# Nanobody substitutions against a Kineosporia ACT domain-containing protein

The target was an ACT domain-containing protein from Kineosporia.

Target sequence: MHLIQYRQAMALVRLTPDSPEPDWAVGAPLVSVSRTADEISVVCPTTSLPEPVPGPVEGPFTVTRAAGALEFSQIGVLMRLLKPLADAGIPVLNVSTFDTDWVLVPAAQSVVAASVWRHAGYTVTEDAE

Starting nanobody, numbered sequentially: EVQLLESGGGEVQPGGSLRLSCAASGFAFSDFYMSWYRQAPGKQREWVSTILTGGTKSYAESVKGRFTISRDNAKNTLYLQMSSLRAEDTAVYYCAKDGGFGLRGRSDDKDYWGQGTLVTVKP

In silico complex, binder last:
Amino acid sequence: MHLIQYRQAMALVRLTPDSPEPDWAVGAPLVSVSRTADEISVVCPTTSLPEPVPGPVEGPFTVTRAAGALEFSQIGVLMRLLKPLADAGIPVLNVSTFDTDWVLVPAAQSVVAASVWRHAGYTVTEDAE
Amino acid sequence: EVQLLESGGGEVQPGGSLRLSCAASGFAFSDFYMSWYRQAPGKQREWVSTILTGGTKSYAESVKGRFTISRDNAKNTLYLQMSSLRAEDTAVYYCAKDGGFGLRGRSDDKDYWGQGTLVTVKP
Repeated sequence: MHLIQYRQAMALVRLTPDSPEPDWAVGAPLVSVSRTADEISVVCPTTSLPEPVPGPVEGPFTVTRAAGALEFSQIGVLMRLLKPLADAGIPVLNVSTFDTDWVLVPAAQSVVAASVWRHAGYTVTEDAE
Repeated sequence: EVQLLESGGGEVQPGGSLRLSCAASGFAFSDFYMSWYRQAPGKQREWVSTILTGGTKSYAESVKGRFTISRDNAKNTLYLQMSSLRAEDTAVYYCAKDGGFGLRGRSDDKDYWGQGTLVTVKP
């Protein structure tokens, strides 16, 4: 399986559930806004963050996605993607979209994460963004 | 190894000011988000402020407008300028190295937390 690792640093922001719409969360390669009764959780490029940021921020992360569209009939694809990182002690956050999975790792461990995936048999390429 | 040493705590009158410092070593300081947390007696540790690698800042609502976080990457030092201090600001203040998954990681990990400095706002 081919993975694409992005250079653009990403952030994770926690907002209270009654917070204003995070219209500032824009840009490539990924914006993800999840809403629960307890929080609004935002993944976005660090370059889109407002000053000041309206909540706690975790990061910086690098994000890596599976290239192409994954078929829903494929069993255990996400687990096989995440297991090598877990075995190496690398903390992860996953965002699943309709077409693919996006995996965030701490930016300081991004090179190690790519090496771990290559040893597990993945092809890992870098996108300039 | 990773070391974080907080200083600058003490007793102060309400409305007063203090400047906290955190001397960091054992990691590439400029590559990490840095945070202040605090813990009042009998309460859970709560987030106060974060400064990102590019200098963007974030504050808890309870301190917004009164506290200013800053960093000096050349000196590997994190600061918290506190003003208009109130009794509810009395706590032990901790410096934290954020590398992703702060409190979601290991809460007792010495690689993420300093020893703390006590701030007491007198009645």

All structures and binding outcomes here were computational predictions, and none was measured.

## Y to F at position 33

Changing Y to F at position 33, in CDR1, gave much higher predicted affinity, and this candidate became the current lead. Both rings lay against target E58, G59 and P60, so shedding the hydroxyl may have suited a snug site. Binder T50 replaced position 33 in packing against target V57, while binder S58 lost its packing on target V53 and binder G102 its hydrogen bond to target E58.

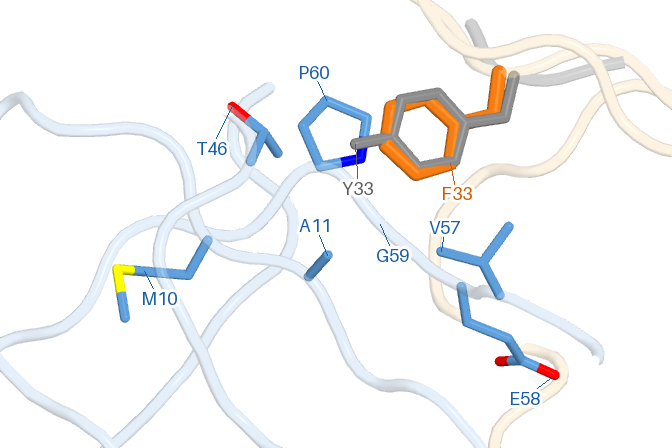
Y to F at position 33, with the old side chain gray, the new one orange and target residues, including V57 to P60, blue. The close-ups each come from a single predicted structure, whose polar contacts are dashed; the discussion ignores those that don't recur across predictions.

## F to E at position 32

The CDR1 substitution of F to E at position 32 was predicted to be neutral and was not kept. F32 had rested against target A108, which the glutamate only grazed. That packing apparently contributed little.

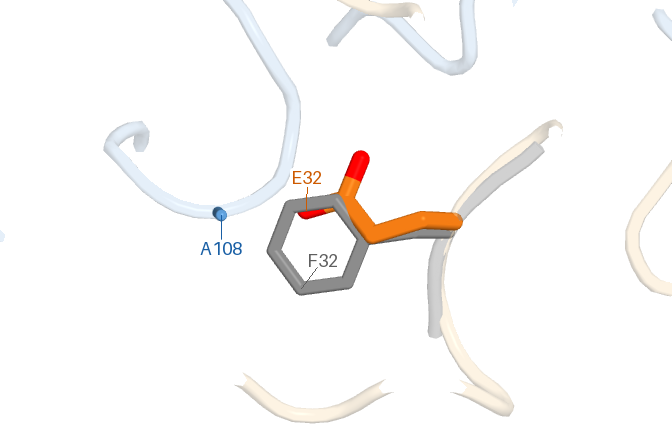
F to E at position 32, with target A108.

## F to W at position 33

With F to W at position 33, the nanobody was less likely to bind, by the model. Tryptophan retained target E58, G59 and P60 and also reached A11, T46 and V57, but binder L52 lost its contact with target V57. The larger ring may have crowded its neighbors despite touching more of the target.

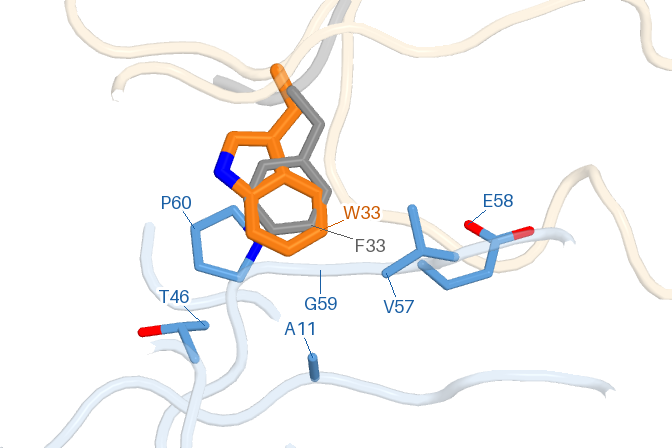
F to W at position 33, with target A11, T46 and V57 to P60.

## S to V at position 58

In CDR2, S to V at position 58 was predicted to destabilize the complex severely. Serine had hydrogen-bonded to the backbone of target V53 and G55, which a valine side chain cannot do. The candidate could not be placed reliably on the target, so the role of those bonds remained an inference.

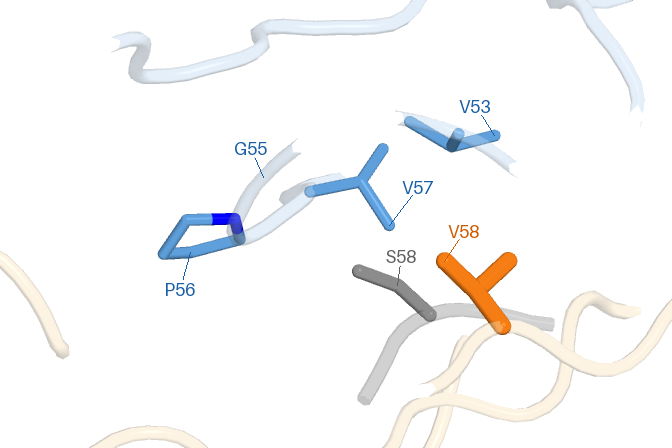
S to V at position 58, with target V53 and G55 to V57.

## K to V at position 57

Predicted affinity was essentially unchanged by K to V at position 57, in CDR2, and the current lead stood. The binder's backbone lost a hydrogen bond to target E51 but kept its bond to the backbone of target V53. Such main-chain pairing needs no particular side chain, which probably explained the tolerance.

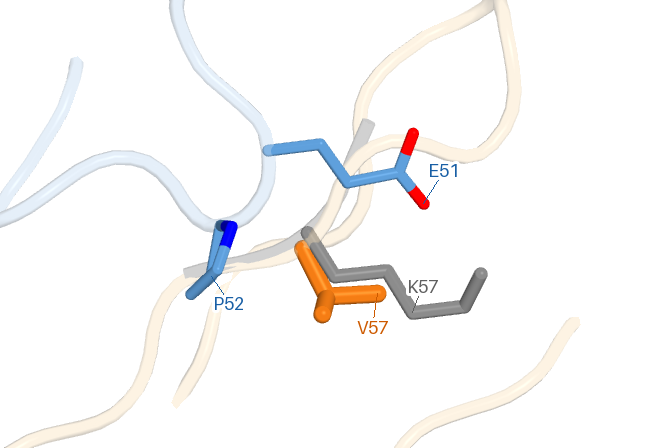
K to V at position 57, with target E51 and P52.

## G to M at position 99

The candidate with G to M at position 99, in CDR3, was about as likely to bind as the current lead, by the model, and was set aside. Glycine had only brushed target P106, and methionine found no consistent partner. A new hydrogen bond from binder K110 to the backbone of target G89 brought no evident benefit.

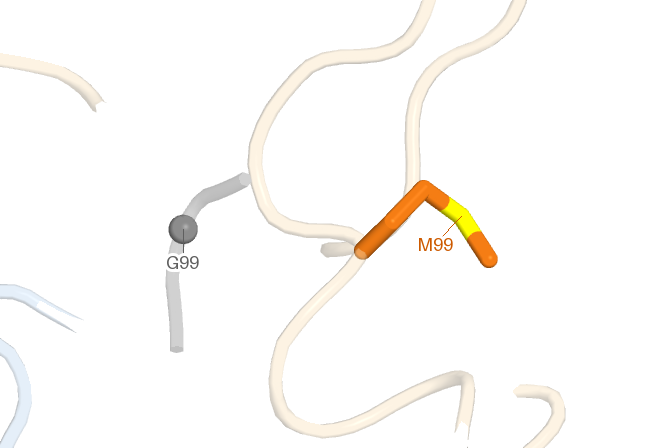
G to M at position 99, with the old binder overlaid on the new pose and no target residue near enough to draw.

## D to W at position 98 and R to S at position 104

Two CDR3 substitutions, D to W at position 98 and R to S at position 104, were together predicted to be deleterious. Both original residues had made only glancing contacts. W98 packed against target E58, G59, F61 and P106, S104 had no lasting contact, and binder K57 lost its backbone hydrogen bond to target E51. Neither substitution could be blamed alone.

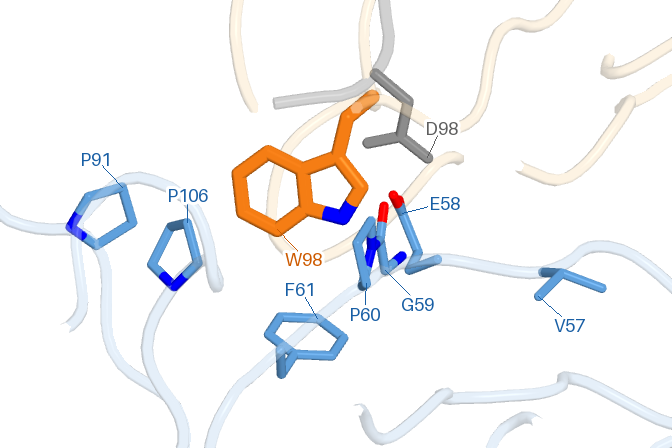
D to W at position 98, with target V57 to F61, P91 and P106.

## S to Q at position 58

Predicted affinity fell sharply with S to Q at position 58, and no dependable binding arrangement emerged. Glutamine can form hydrogen bonds, but it was probably too long to reproduce those from serine to the backbone of target V53 and G55. Polarity alone seemed insufficient.

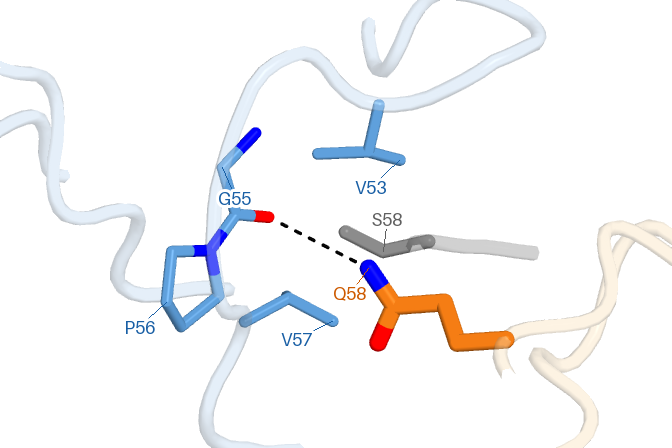
S to Q at position 58, with target V53 and G55 to V57.

## F to H at position 101

Substituting F to H at position 101, in CDR3, lowered predicted affinity. Phenylalanine had packed against target P91, whereas histidine lay against target E58, and binder L103 moved from E58 to target P91 and V92. The more polar ring may have been a poor match for that hydrophobic patch.

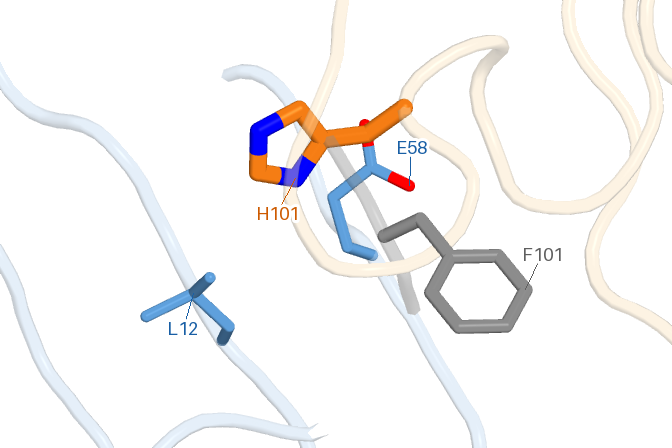
F to H at position 101, with target L12 and E58 and the old binder overlaid on the new pose.

## L to H at position 52

By the model, L to H at position 52, in CDR2, made binding far less likely. Leucine had formed a nonpolar contact with target V57, for which a flat, polar ring was plausibly a poor substitute. The new complex was too uncertain to confirm this.

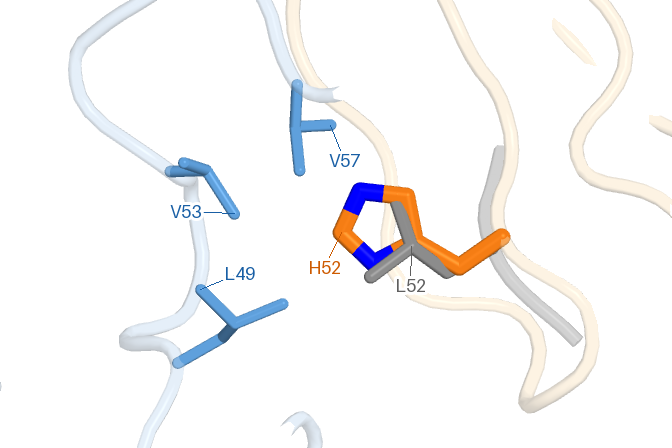
L to H at position 52, with target L49, V53 and V57.

## F to P at position 101

The substitution of F to P at position 101 was predicted to destabilize the complex. Packing against target P91 dwindled to a faint touch. Proline probably lacked the reach to cover this patch, and it may also have constrained the loop.

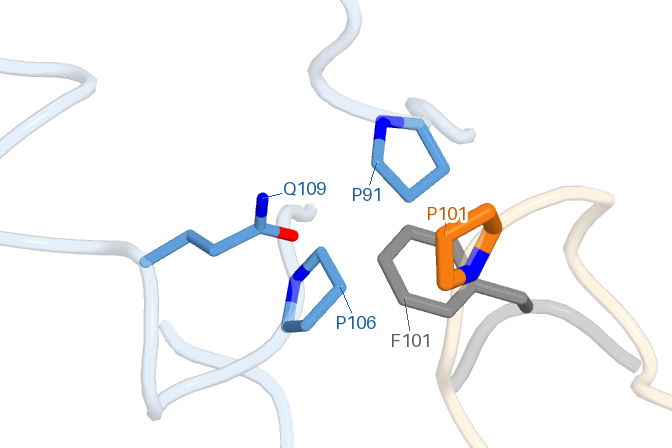
F to P at position 101, with target P91, P106 and Q109.

## S to Y at position 58

Changing S to Y at position 58 was predicted to be strongly deleterious, leaving no trustworthy pose. Tyrosine kept a hydroxyl, but at the far end of a bulky ring. Together with valine and glutamine, it suggested that the backbone of target V53 and G55 called for a partner both small and able to hydrogen-bond.

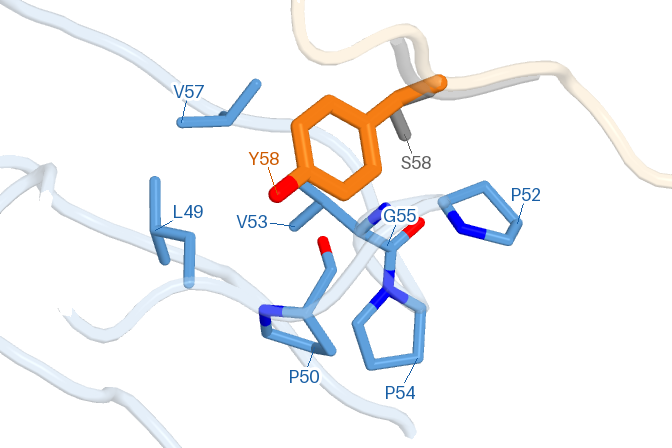
S to Y at position 58, overlaid on the earlier design's pose, with target residues including P52 to G55.

## T to K at position 56

In CDR2, T to K at position 56 was predicted to stabilize the complex, and it joined F33 in the current lead. Threonine had packed only against target E51. Lysine lay along target L49 and E51 and hydrogen-bonded to the backbone of T46, T47 and L49. Its long chain probably delivered the amine to those carbonyls, with a charge that suited the nearby glutamate.

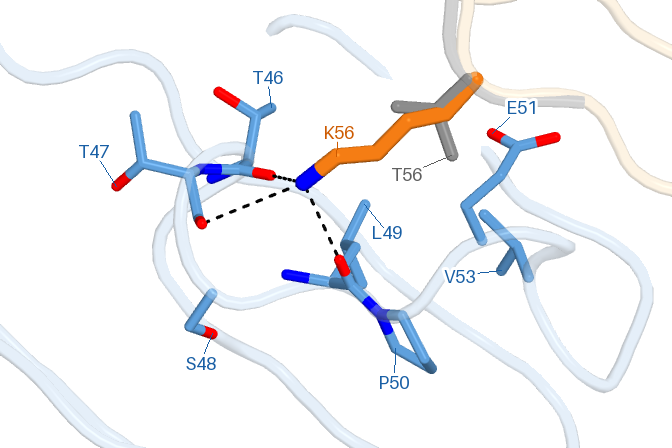
T to K at position 56, with target T46 to E51 and V53.

## F to I at position 33

The candidate with F to I at position 33 had far lower predicted affinity and no reliable placement. Phenylalanine had covered target E58, G59 and P60. Since glycine leaves the backbone exposed, a flat ring probably fitted there in a way that branched isoleucine, although also hydrophobic, could not.

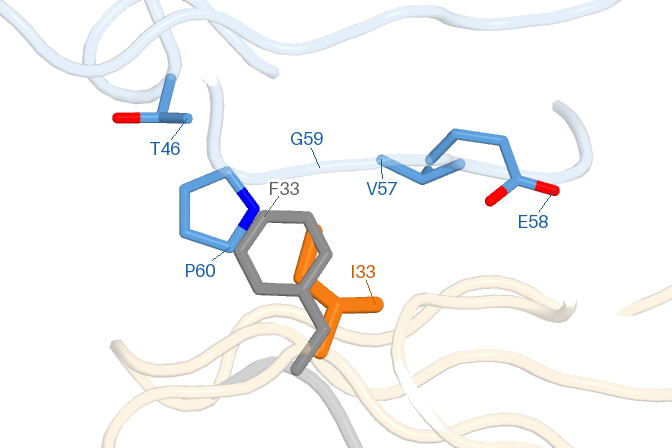
F to I at position 33, with target T46 and V57 to P60.

## K to E at position 56

Reversing the charge with K to E at position 56 made the nanobody less likely to bind, by the model. The hydrogen bonds to target T46, T47 and L49 disappeared, and glutamate merely skimmed target E51 and V53. It could not donate to backbone carbonyls and may have been repelled by E51. New contacts from binder L103 to target P56 and E58 did not compensate.

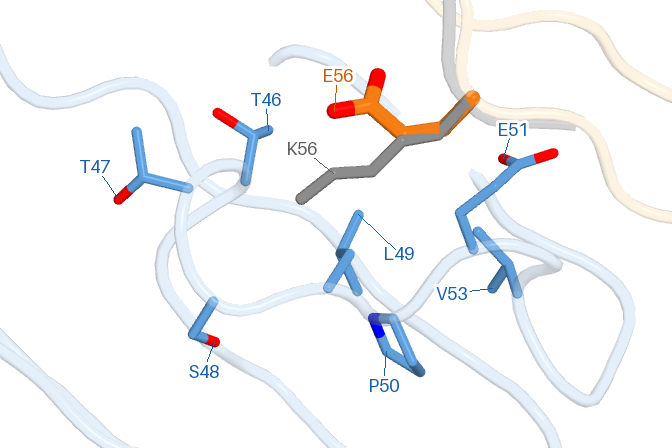
K to E at position 56, with target T46 to E51 and V53.

## G to D at position 54 and D to G at position 98

Combining G to D at position 54, in CDR2, with D to G at position 98, in CDR3, was predicted to be beneficial, and both entered the current lead. D54 lightly touched target T46. D98 had sat near the like charge of target E58, while G98 made no steady contact. Relief of that repulsion could have outweighed the loss of the hydrogen bond from binder K56 to target T47, but neither substitution was tested alone.

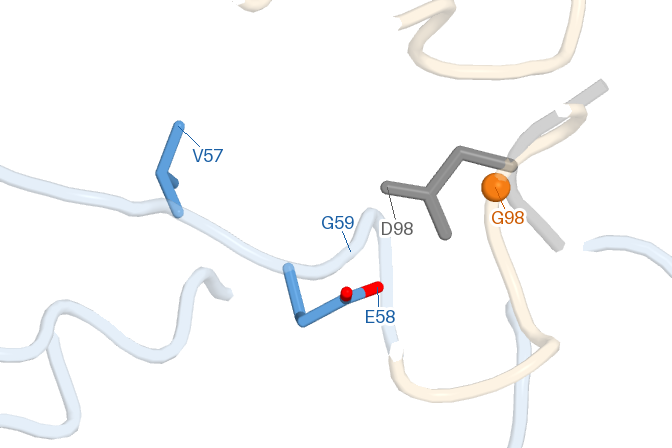
D to G at position 98, with target V57, E58 and G59.

## K to F at position 56

Binding became much less likely, by the model, with K to F at position 56. Lysine had hydrogen-bonded to the backbone of target T46 and lain along L49 and E51. No credible pose was obtained, but a rigid, uncharged ring presumably could not replace that flexible donor.

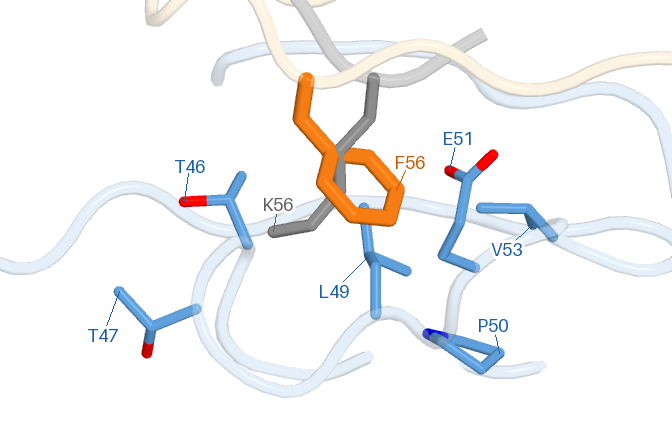
K to F at position 56, with target residues including T46, T47, L49 and E51.

## F to M at position 101

The substitution of F to M at position 101 was predicted to be neutral and was not carried forward. In the current lead, phenylalanine contacted target F61, P91 and L93, whereas methionine kept only L93. Set beside histidine and proline, this suggested that a sizable hydrophobic side chain mattered more than aromaticity.

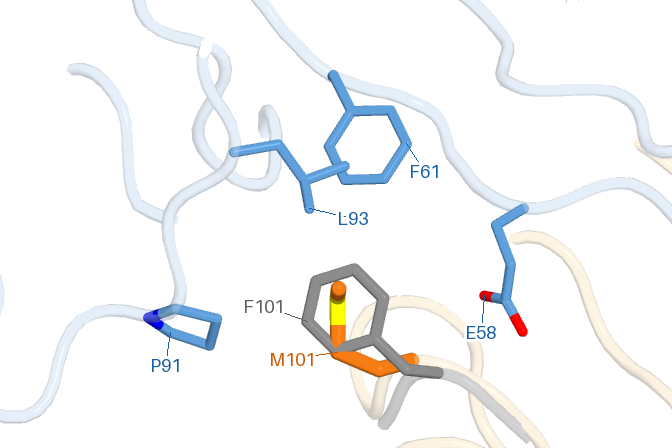
F to M at position 101, with target E58, F61, P91 and L93.

## The final design and what the predictions favored

The best design carried Y to F at position 33, G to D at position 54, T to K at position 56 and D to G at position 98. Its predicted affinity was far higher than that of the starting nanobody, and its interface was modelled with confidence.

Final sequence: EVQLLESGGGEVQPGGSLRLSCAASGFAFSDFFMSWYRQAPGKQREWVSTILTDGKKSYAESVKGRFTISRDNAKNTLYLQMSSLRAEDTAVYYCAKGGGFGLRGRSDDKDYWGQGTLVTVKP

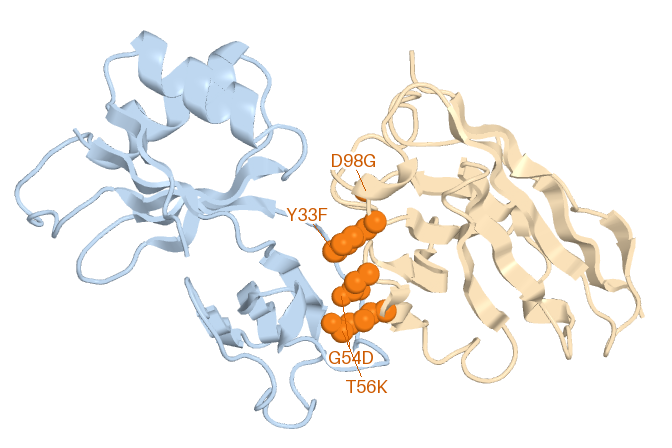
The whole final complex, with the target pale blue, the binder pale orange and side chains that differ from the start as orange spheres.

The predictions favored a binder that followed the target from T46 to P60, largely a loop, combining backbone hydrogen bonds with nonpolar packing. Binder K57 paired with target V53 through its main chain, W47 lay against target G55 and P56, and T50 and L52 met target V57. CDR3 covered the hydrophobic patch of target F61, P91 and L93.

On the binder, the preferred side chains were a plain phenyl ring at position 33, nonpolar leucine at 52, a long, positive hydrogen-bond donor at 56, small, polar serine at 58, and phenylalanine or methionine at 101. Positions 32, 57 and 99 each tolerated the one substitution tried. Keeping negative charge away from target E58 also appeared helpful, although that rested on a paired change.

The predictions weighed most heavily against anything larger than serine among the residues tried at 58, and against isoleucine at 33, histidine at 52 and phenylalanine at 56. They also disfavored tryptophan at 33, glutamate at 56, and histidine or proline at 101. Side chains that matched the local shape and chemistry fared better in the model than those that simply added contacts.